# Nanobody recognition of a GrdX family protein

The target is a GrdX family protein from Lachnospiraceae.

Target sequence: MDTDYIIITNNPFVASEYGEDHLVDYQEESFISLLQRVQRFVYEGHELLSHPLSGSVKPKETLYKSVLIAKKVAGLDLSSLKLIDSSIETCEKFHYKEETNEKNLEDMRFVDYTLISSAIASADV

Starting nanobody, numbered sequentially along the chain: DVQLQASGGGSVQAGGSLRLSCVASQNISIFDPMGWYRQVPGSQRERVALIYGSHSLYAGSVEGRFTISRDNAKNSIYLQMNNLKPEDSAVYYCRAKDGRSYWGQGTQVTVSS

Computed backbone of the complex, before any changes:
Amino acid sequence: MDTDYIIITNNPFVASEYGEDHLVDYQEESFISLLQRVQRFVYEGHELLSHPLSGSVKPKETLYKSVLIAKKVAGLDLSSLKLIDSSIETCEKFHYKEETNEKNLEDMRFVDYTLISSAIASADV
Amino acid sequence: DVQLQASGGGSVQAGGSLRLSCVASQNISIFDPMGWYRQVPGSQRERVALIYGSHSLYAGSVEGRFTISRDNAKNSIYLQMNNLKPEDSAVYYCRAKDGRSYWGQGTQVTVSS
């Protein structure tokens, strides 16, 4: 499938389910590192196509995040820059602890999957 | 490698029920997610239901009517299909994933009005 976007994610469930048909940039990393990686793409000229804070940013509810960015590299998009910068700033207010309960991790992966699936459906229209 | 055998299809009148079963050749506890897909000739295969850990996800067209379940002791997943409609007629496939996708052979479901 040839799409106009890239899925940036730290969620292995998203990478697994979309990896065969979509452009997926997956890294095993913290929630904050994922947002910083998205920020680097935005600084390089990729537009955000989904909100980086969709869903919860609370530690017990969100260790996993997926974000859509435009595949096309263009001039710096100020709206995207403001959004990703403010998103990182918001998340810096939280202290994310390591989660070892597999059921909680599964729940977090699932929630992020449903959110990015909704964003993908919107982008495909 | 893993073999998946789907069964339980058949012919039924609209409003009826069927239960599909998918038996794996090895312990299914290593697979996450598992799911059911269906295909009408000439169309792409579509996801009907998915089970991931304790969560289930359904296509909108079957939500409220179909239920996916998992029984690790029997190495099986199931799809309970209630209030069947003619548009549910398709070949149904099961899928299991442990990083790689494994597909079962299909089982035909035919719903007559």
């Amino acid at each position: 499938m040839d799409t106009d976007y890239i899925i940036i994610t730290n969620n292995p469930f998203v990478a697994s389910e979309y990896g065969e048909d979509h452009l997926v940039d997956y890294q095993e990393e913290s929630f904050i590192s994922l947002l910083q990686r998205v920020q680097r793409f935005v600084y390089e000229g990729h537009e955000l196509l989904s909100h980086p804070l969709s869903g919860s940013v609370k530690p017990k509810e969100t260790l996993y995040k997926s974000v859509l960015i435009a595949k096309k590299v263009a001039g710096l998009d100020l709206s995207s820059l403001k959004l990703i910068d403010s998103s990182i700033e918001t998340c810096e207010k939280f202290h994310y602890k390591e989660e070892t309960n597999e059921k909680n991790l599964e729940d977090m992966r699932f929630v992020d999957y449903t959110l990015i699936s909704s964003a993908i459906a919107s982008a495909d229209v | 490698d893993v073999q998946l055998q789907a069964s339980g299809g058949g012919s039924v009148q609209a409003g009826g029920s069927l239960r599909l079963s998918c038996v794996a050749s090895q312990n299914i506890s290593i697979f996450d997610p598992m799911g059911w897909y269906r295909q009408v000739p000439g169309s792409q295969r579509e996801r009907v239901a998915l089970i991931y850990g304790s969560h289930s996800l359904y296509a909108g067209s079957v939500e409220g009517r179909f239920t996916i379940s998992r029984d690790n002791a029997k190495n099986s997943i199931y799809l309970q299909m209630n209030n069947l409609k003619p548009e549910d007629s398709a070949v149904y496939y099961c899928r299991a994933k442990d990083g790689r996708s494994y597909w079962g052979q299909g089982t035909q479901v035919t719903v007559s009005s």

All structures and effects on binding described here are computed estimates that have not been tested by experiment.

## 1. Positions 30 and 57

The first variant changed the nanobody's I to R at position 30 in CDR1 and L to R at position 57 in CDR2. I30 had no steady target contact, while L57 grazed the target's F110 and Y113. The variant was a poorer predicted binder than the starting design, which remained the baseline. It had no reliable pose, and the sparse original contacts did not explain why.

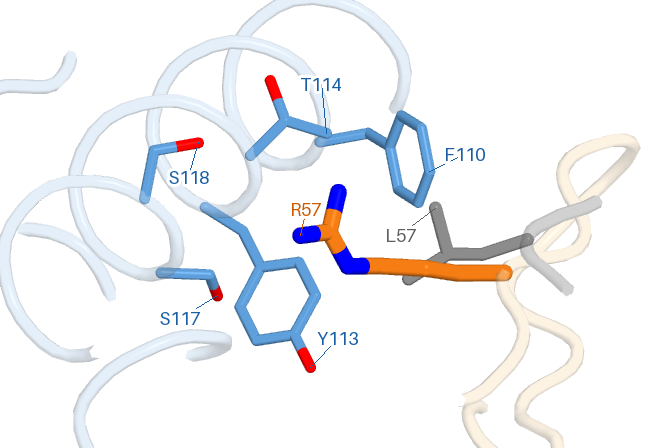
L to R at position 57, with the old side chain gray, the new one orange and target residues, including F110, Y113 and T114, blue. Dashes in these pictures mark polar contacts in a single prediction; the text follows the consensus of the predictions, so the two can differ.

## 2. Positions 53, 57 and 95

Next came G to P at position 53, L to R at 57 and R to Q at 95. G53 and L57 made only glancing contacts, but R95 in CDR3 formed a salt bridge with the target's E17. The modelled interface deteriorated sharply, leaving the pose uncertain. Neutral glutamine cannot form that bridge, though proline may also have strained CDR2.

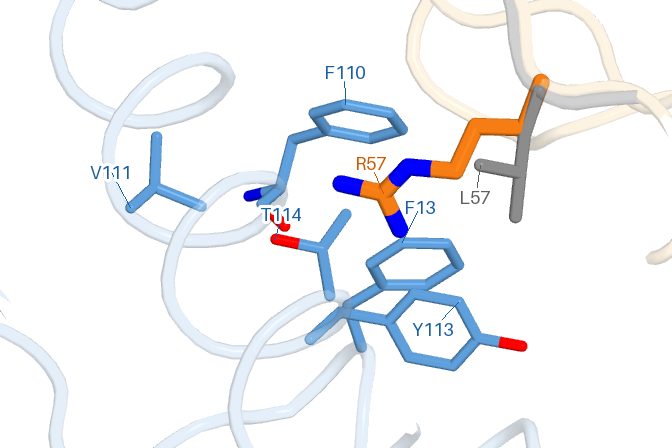
L to R at position 57, laid onto the earlier pose, with target F110, Y113 and T114.

## 3. Positions 33, 50 and 56

This variant combined P to E at position 33, L to Y at 50 and S to Q at 56. P33 and L50 packed against the target's F13, and S56 brushed its F110. It was predicted to bind far worse and found no dependable placement. A charge and a bulkier ring may both have been unwelcome beside F13.

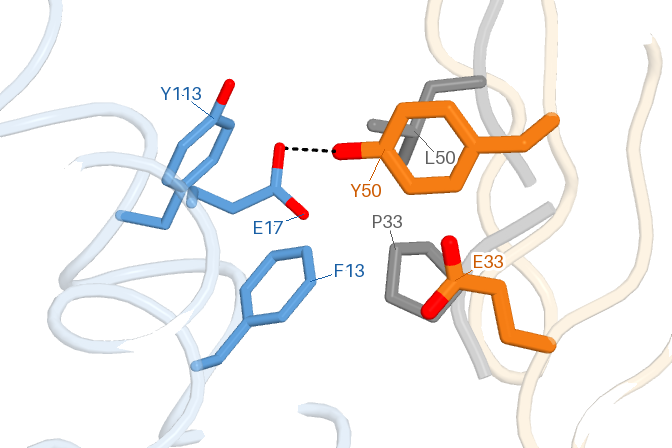
L to Y at position 50 and P to E at 33, with target F13, E17 and Y113.

## 4. Position 52

The sole edit was Y to N at position 52 in CDR2. The tyrosine lay against the target's F13, E106, R109 and F110 and hydrogen-bonded to R109. The result was a much poorer predicted binder with no settled pose. Asparagine probably gave up that packing without supplying anything in return.

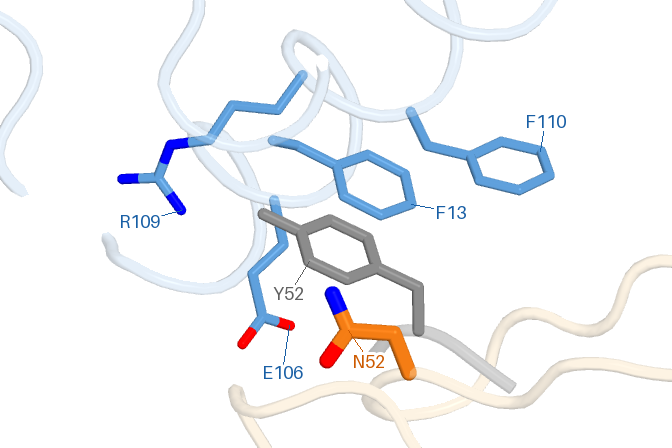
Y to N at position 52, laid onto the earlier pose, with target F13, E106, R109 and F110.

## 5. Positions 52, 54 and 57

Y to L at position 52 accompanied S to G at 54 and L to A at 57. Beside the broadly packed Y52, S54 lightly touched the target's E106 and D107, and L57 its aromatic residues. The modelled interface deteriorated greatly, and no clear pose emerged. Leucine may have been a poor substitute for the flat ring, but the edits could not be separated.

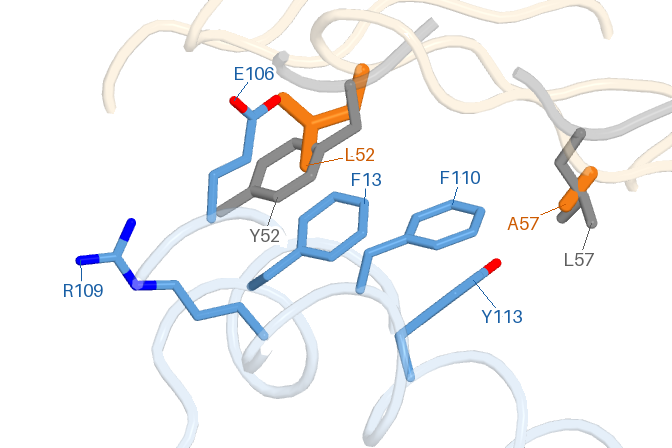
Y to L at position 52 and L to A at 57, with target F13, F110 and Y113.

## 6. Positions 53, 54 and 57

CDR2 received G to R at position 53, S to H at 54 and L to V at 57. All three original residues only skimmed the target, the first two near E106. The variant was predicted to bind much worse, without a trustworthy pose. Arginine might have complemented the acidic surface, but larger side chains perhaps crowded the loop.

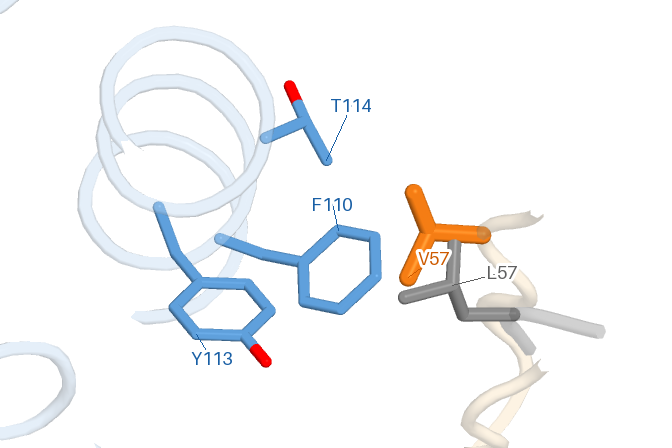
L to V at position 57, with target F110, Y113 and T114.

## 7. Positions 32 and 33

In CDR1, the edits were D to Y at position 32 and P to L at 33. D32 sat near the target's like-charged E106, and P33 rested on its F13. This was a far poorer predicted binder, with an unresolved placement. Any relief of repulsion may have been outweighed by the shapes of the new side chains.

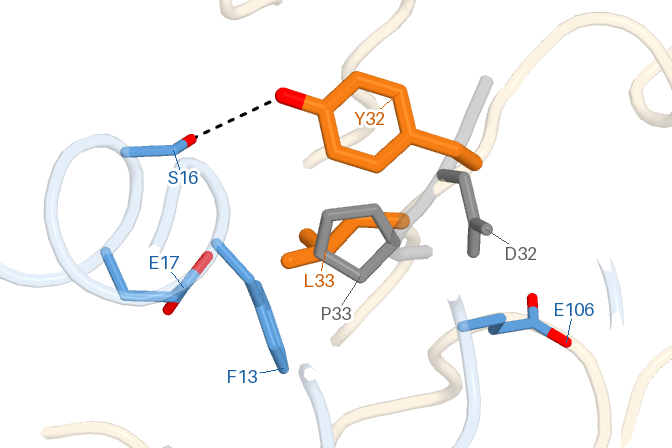
P to L at position 33 and D to Y at 32, with target F13 and E106.

## 8. Positions 33 and 97

P to D at position 33 was paired with K to N at 97. P33 contacted the target's F13, while K97 in CDR3 packed and hydrogen-bonded with S16 and formed a salt bridge with E17. The modelled interface deteriorated severely and the pose became unreliable. Adding an acid while removing a base plausibly suited this acidic target poorly.

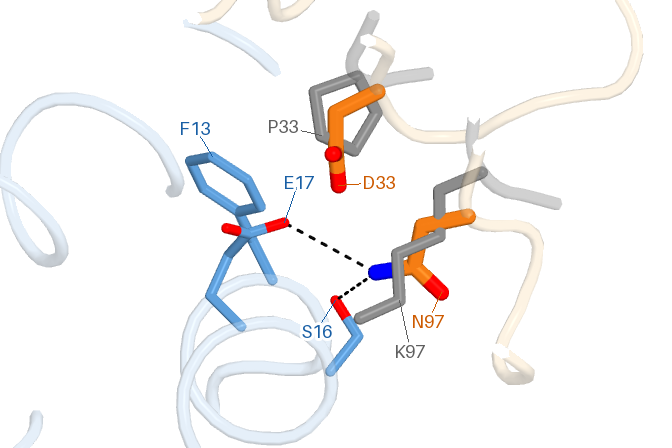
K to N at position 97 and P to D at 33, with target F13, S16 and E17.

## 9. Positions 53 and 95

This variant carried G to D at position 53 and R to A at 95. G53 grazed the target's E106, and R95 paired with its E17. It was predicted to bind far worse, with no convincing pose. Either a new acid near E106 or the missing salt bridge could have been responsible.

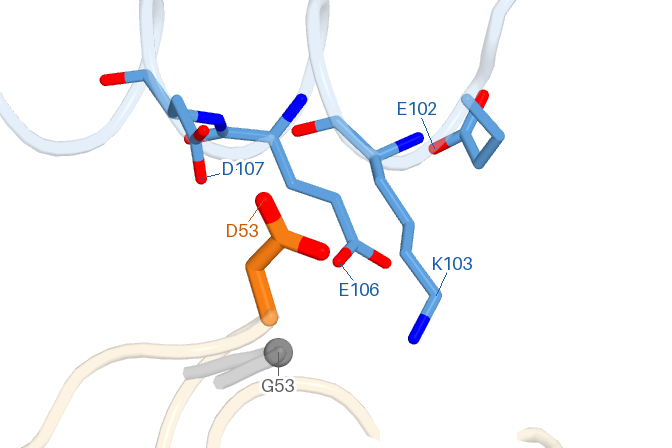
G to D at position 53, laid onto the earlier pose, with target E106 and D107.

## 10. Positions 52 and 97

Two conservative edits followed, Y to W at position 52 and K to R at 97. Y52 covered the target's F13 and F110, and K97 engaged its S16 and E17. The variant proved a much poorer predicted binder and could not be placed reliably. Aromatic character and charge were preserved, suggesting a problem of size or geometry.

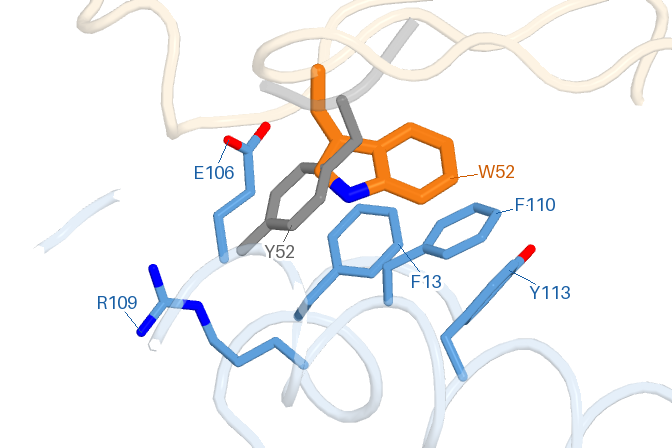
Y to W at position 52, with target F13, R109 and F110.

## 11. Positions 54 and 57

The edits were S to V at position 54 and L to F at 57. S54 lay at the fringe of the target's E106 and D107, and L57 at that of F110 and Y113. The modelled interface deteriorated markedly, with no well-defined pose. Such light contacts offered little explanation, although valine may have suited its acidic neighbours poorly.

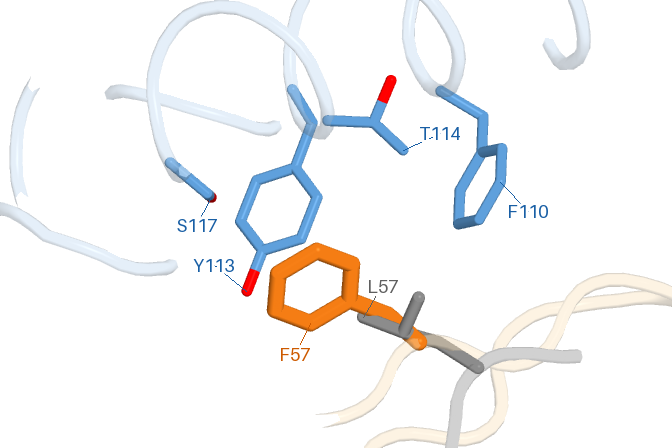
L to F at position 57, with target F110 and Y113.

## 12. Positions 31, 32 and 52

F to L at position 31 was combined with D to L at 32 and Y to G at 52. F31 had no persistent contact, D32 lay near the target's E106, and Y52 packed broadly. The variant was predicted to bind better and became the baseline.

The pose shifted. L31 packed on the target's K103 and E106, while L32 and G52 only brushed it. The nanobody's P33 and L50 reached F110, and its framework R47 gained a hydrogen bond to Y18. In exchange, H55 lost its hydrogen bond to the target's D107, and K97 lost part of its hold on S16. Removing the ring and the repulsive charge may have let the nanobody settle differently, though no edit could be credited alone.

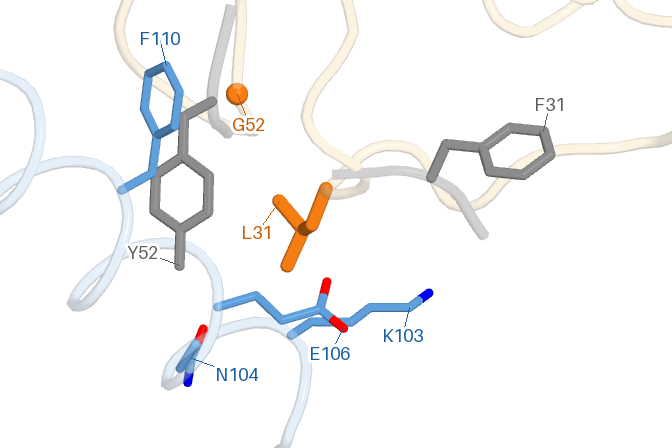
Y to G at position 52 and F to L at 31, with the old binder laid onto the new pose beside target K103, E106 and F110.

## 13. Position 95

On the new baseline, the edit was R to H at position 95, where arginine still paired with the target's E17. The modelled interface deteriorated steeply and the pose was left in doubt. Histidine, shorter and mostly neutral, probably could not sustain the salt bridge.

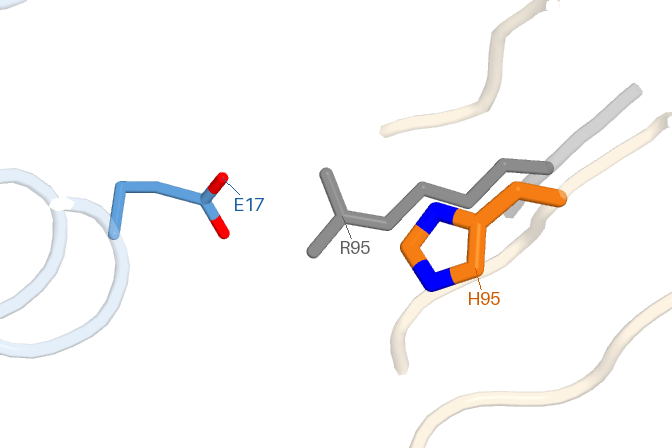
R to H at position 95, with target E17.

## 14. Position 31

The edit was L to I at position 31, which packed on the target's K103 and E106. This was a better predicted binder and was carried forward. Isoleucine touched the same two residues, so the contacts did not explain the gain; its earlier branching may have suited the loop's shape.

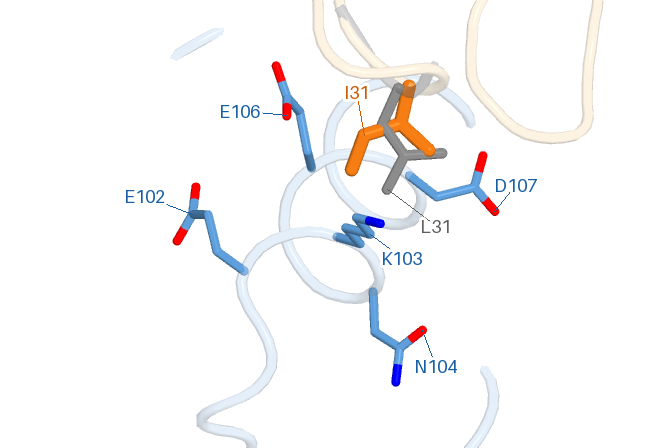
L to I at position 31, with target K103 and E106.

## 15. Position 95

R to N at position 95 replaced the salt-bridge partner of the target's E17 with an amide. The variant was predicted to bind far worse and lacked a credible pose. As with the other replacements here, the likely cause was loss of a long, positively charged side chain.

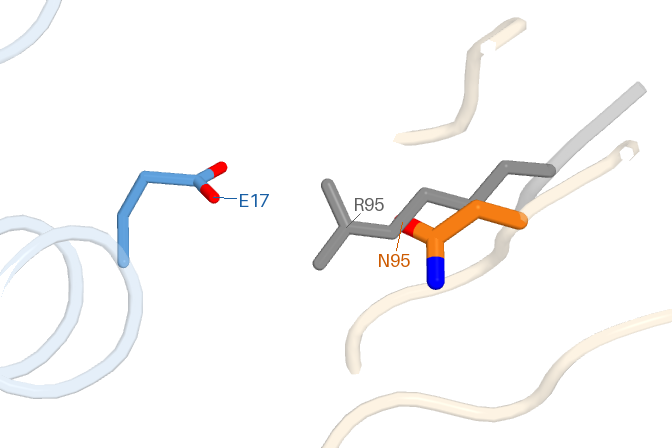
R to N at position 95, with target E17.

## 16. Positions 33 and 56

P to I at position 33 came with S to N at 56. P33 packed on the target's F13 and F110, and S56 grazed F110. The modelled interface improved, and both edits entered the baseline.

I33 kept both aromatic contacts and added the target's E106, N56 brushed T114, and L32 now packed on D107. The nanobody's H55 left F110, and K97 lost its hydrogen bond to S16 and salt bridge to E17. Fuller CDR1 packing may have outweighed these losses, although the two edits were not tested separately.

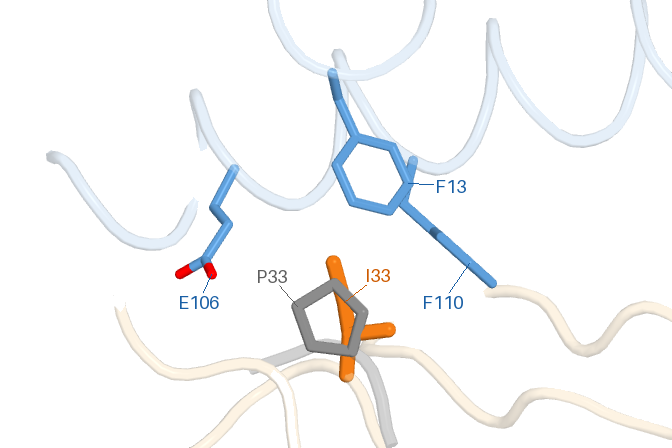
P to I at position 33, with target F13, E106 and F110.

## 17. Position 52

The edit was G to E at position 52, where glycine made only faint contact with the target's F110. The outcome was a far poorer predicted binder with an indeterminate pose. Glutamate probably refilled the space left by tyrosine and brought negative charge near the target's E106 and D107.

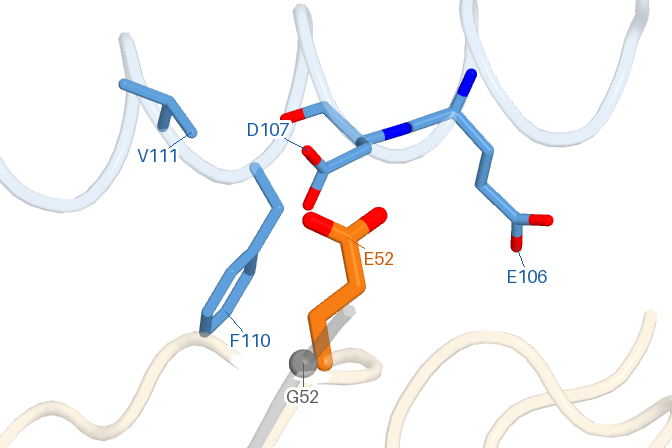
G to E at position 52, laid onto the earlier pose, with target E106, D107 and F110.

## 18. Position 33

I to V at position 33 shortened a side chain that packed on the target's F13, E106 and F110. Predicted binding was essentially unchanged, and the baseline kept isoleucine. Valine retained both aromatic contacts but lost E106, while the nanobody's K97 regained its salt bridge to E17, possibly in compensation.

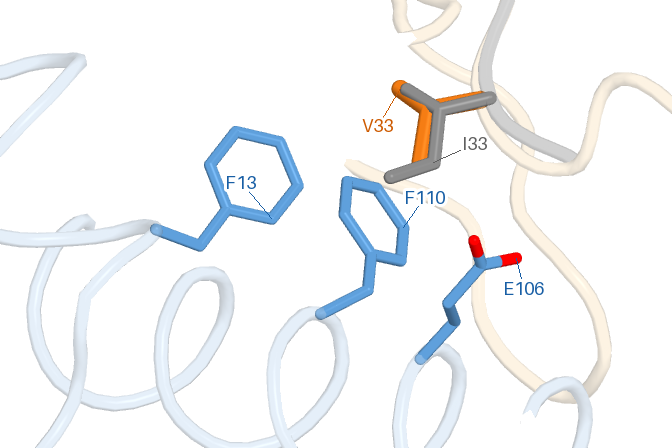
I to V at position 33, with target F13, E106 and F110.

## What the predictions favor

Variant 16 was the best design overall, a far better predicted binder than the start, with a confidently modelled interface. It carried I31, L32, I33, G52 and N56.

Final sequence: DVQLQASGGGSVQAGGSLRLSCVASQNISIILIMGWYRQVPGSQRERVALIGGSHNLYAGSVEGRFTISRDNAKNSIYLQMNNLKPEDSAVYYCRAKDGRSYWGQGTQVTVSS

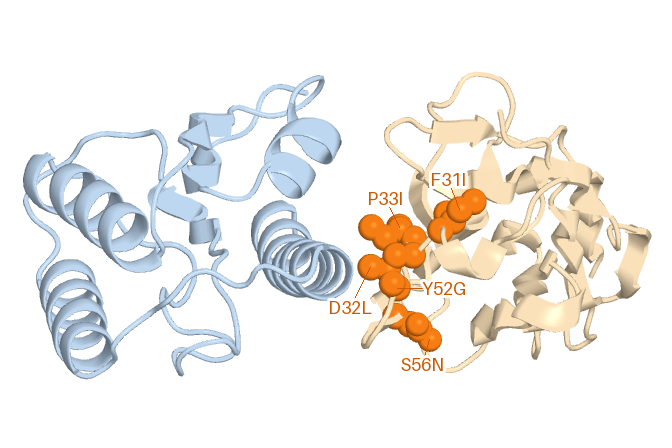
The final complex, with the target pale blue, the binder pale orange and side chains that differ from the start as orange spheres.

The predictions favored hydrophobic packing flanked by polar anchors. The target's F13 and F110 accepted isoleucine or valine at binder position 33, with L50 also on F110 and K97 on F13. The binder's L32 lay against E106 and D107, H55 against V111, and L57 against Y113, T114 and S117. Isoleucine was preferred to leucine at 31, and glycine served at 52 alongside the CDR1 edits.

Among the anchors, the binder's R95 paired with the target's E17, and R47 hydrogen-bonded to Y18 and Y113. The backbones of G53 and S54, together with the serine hydroxyl, hydrogen-bonded to the target's D107.

The clearest things to avoid were replacing R95 and placing an acid at 52. Acids at 33 or 53, and replacements of L57, appeared only in poorer predicted binders, but always with other edits, so those cautions were less certain.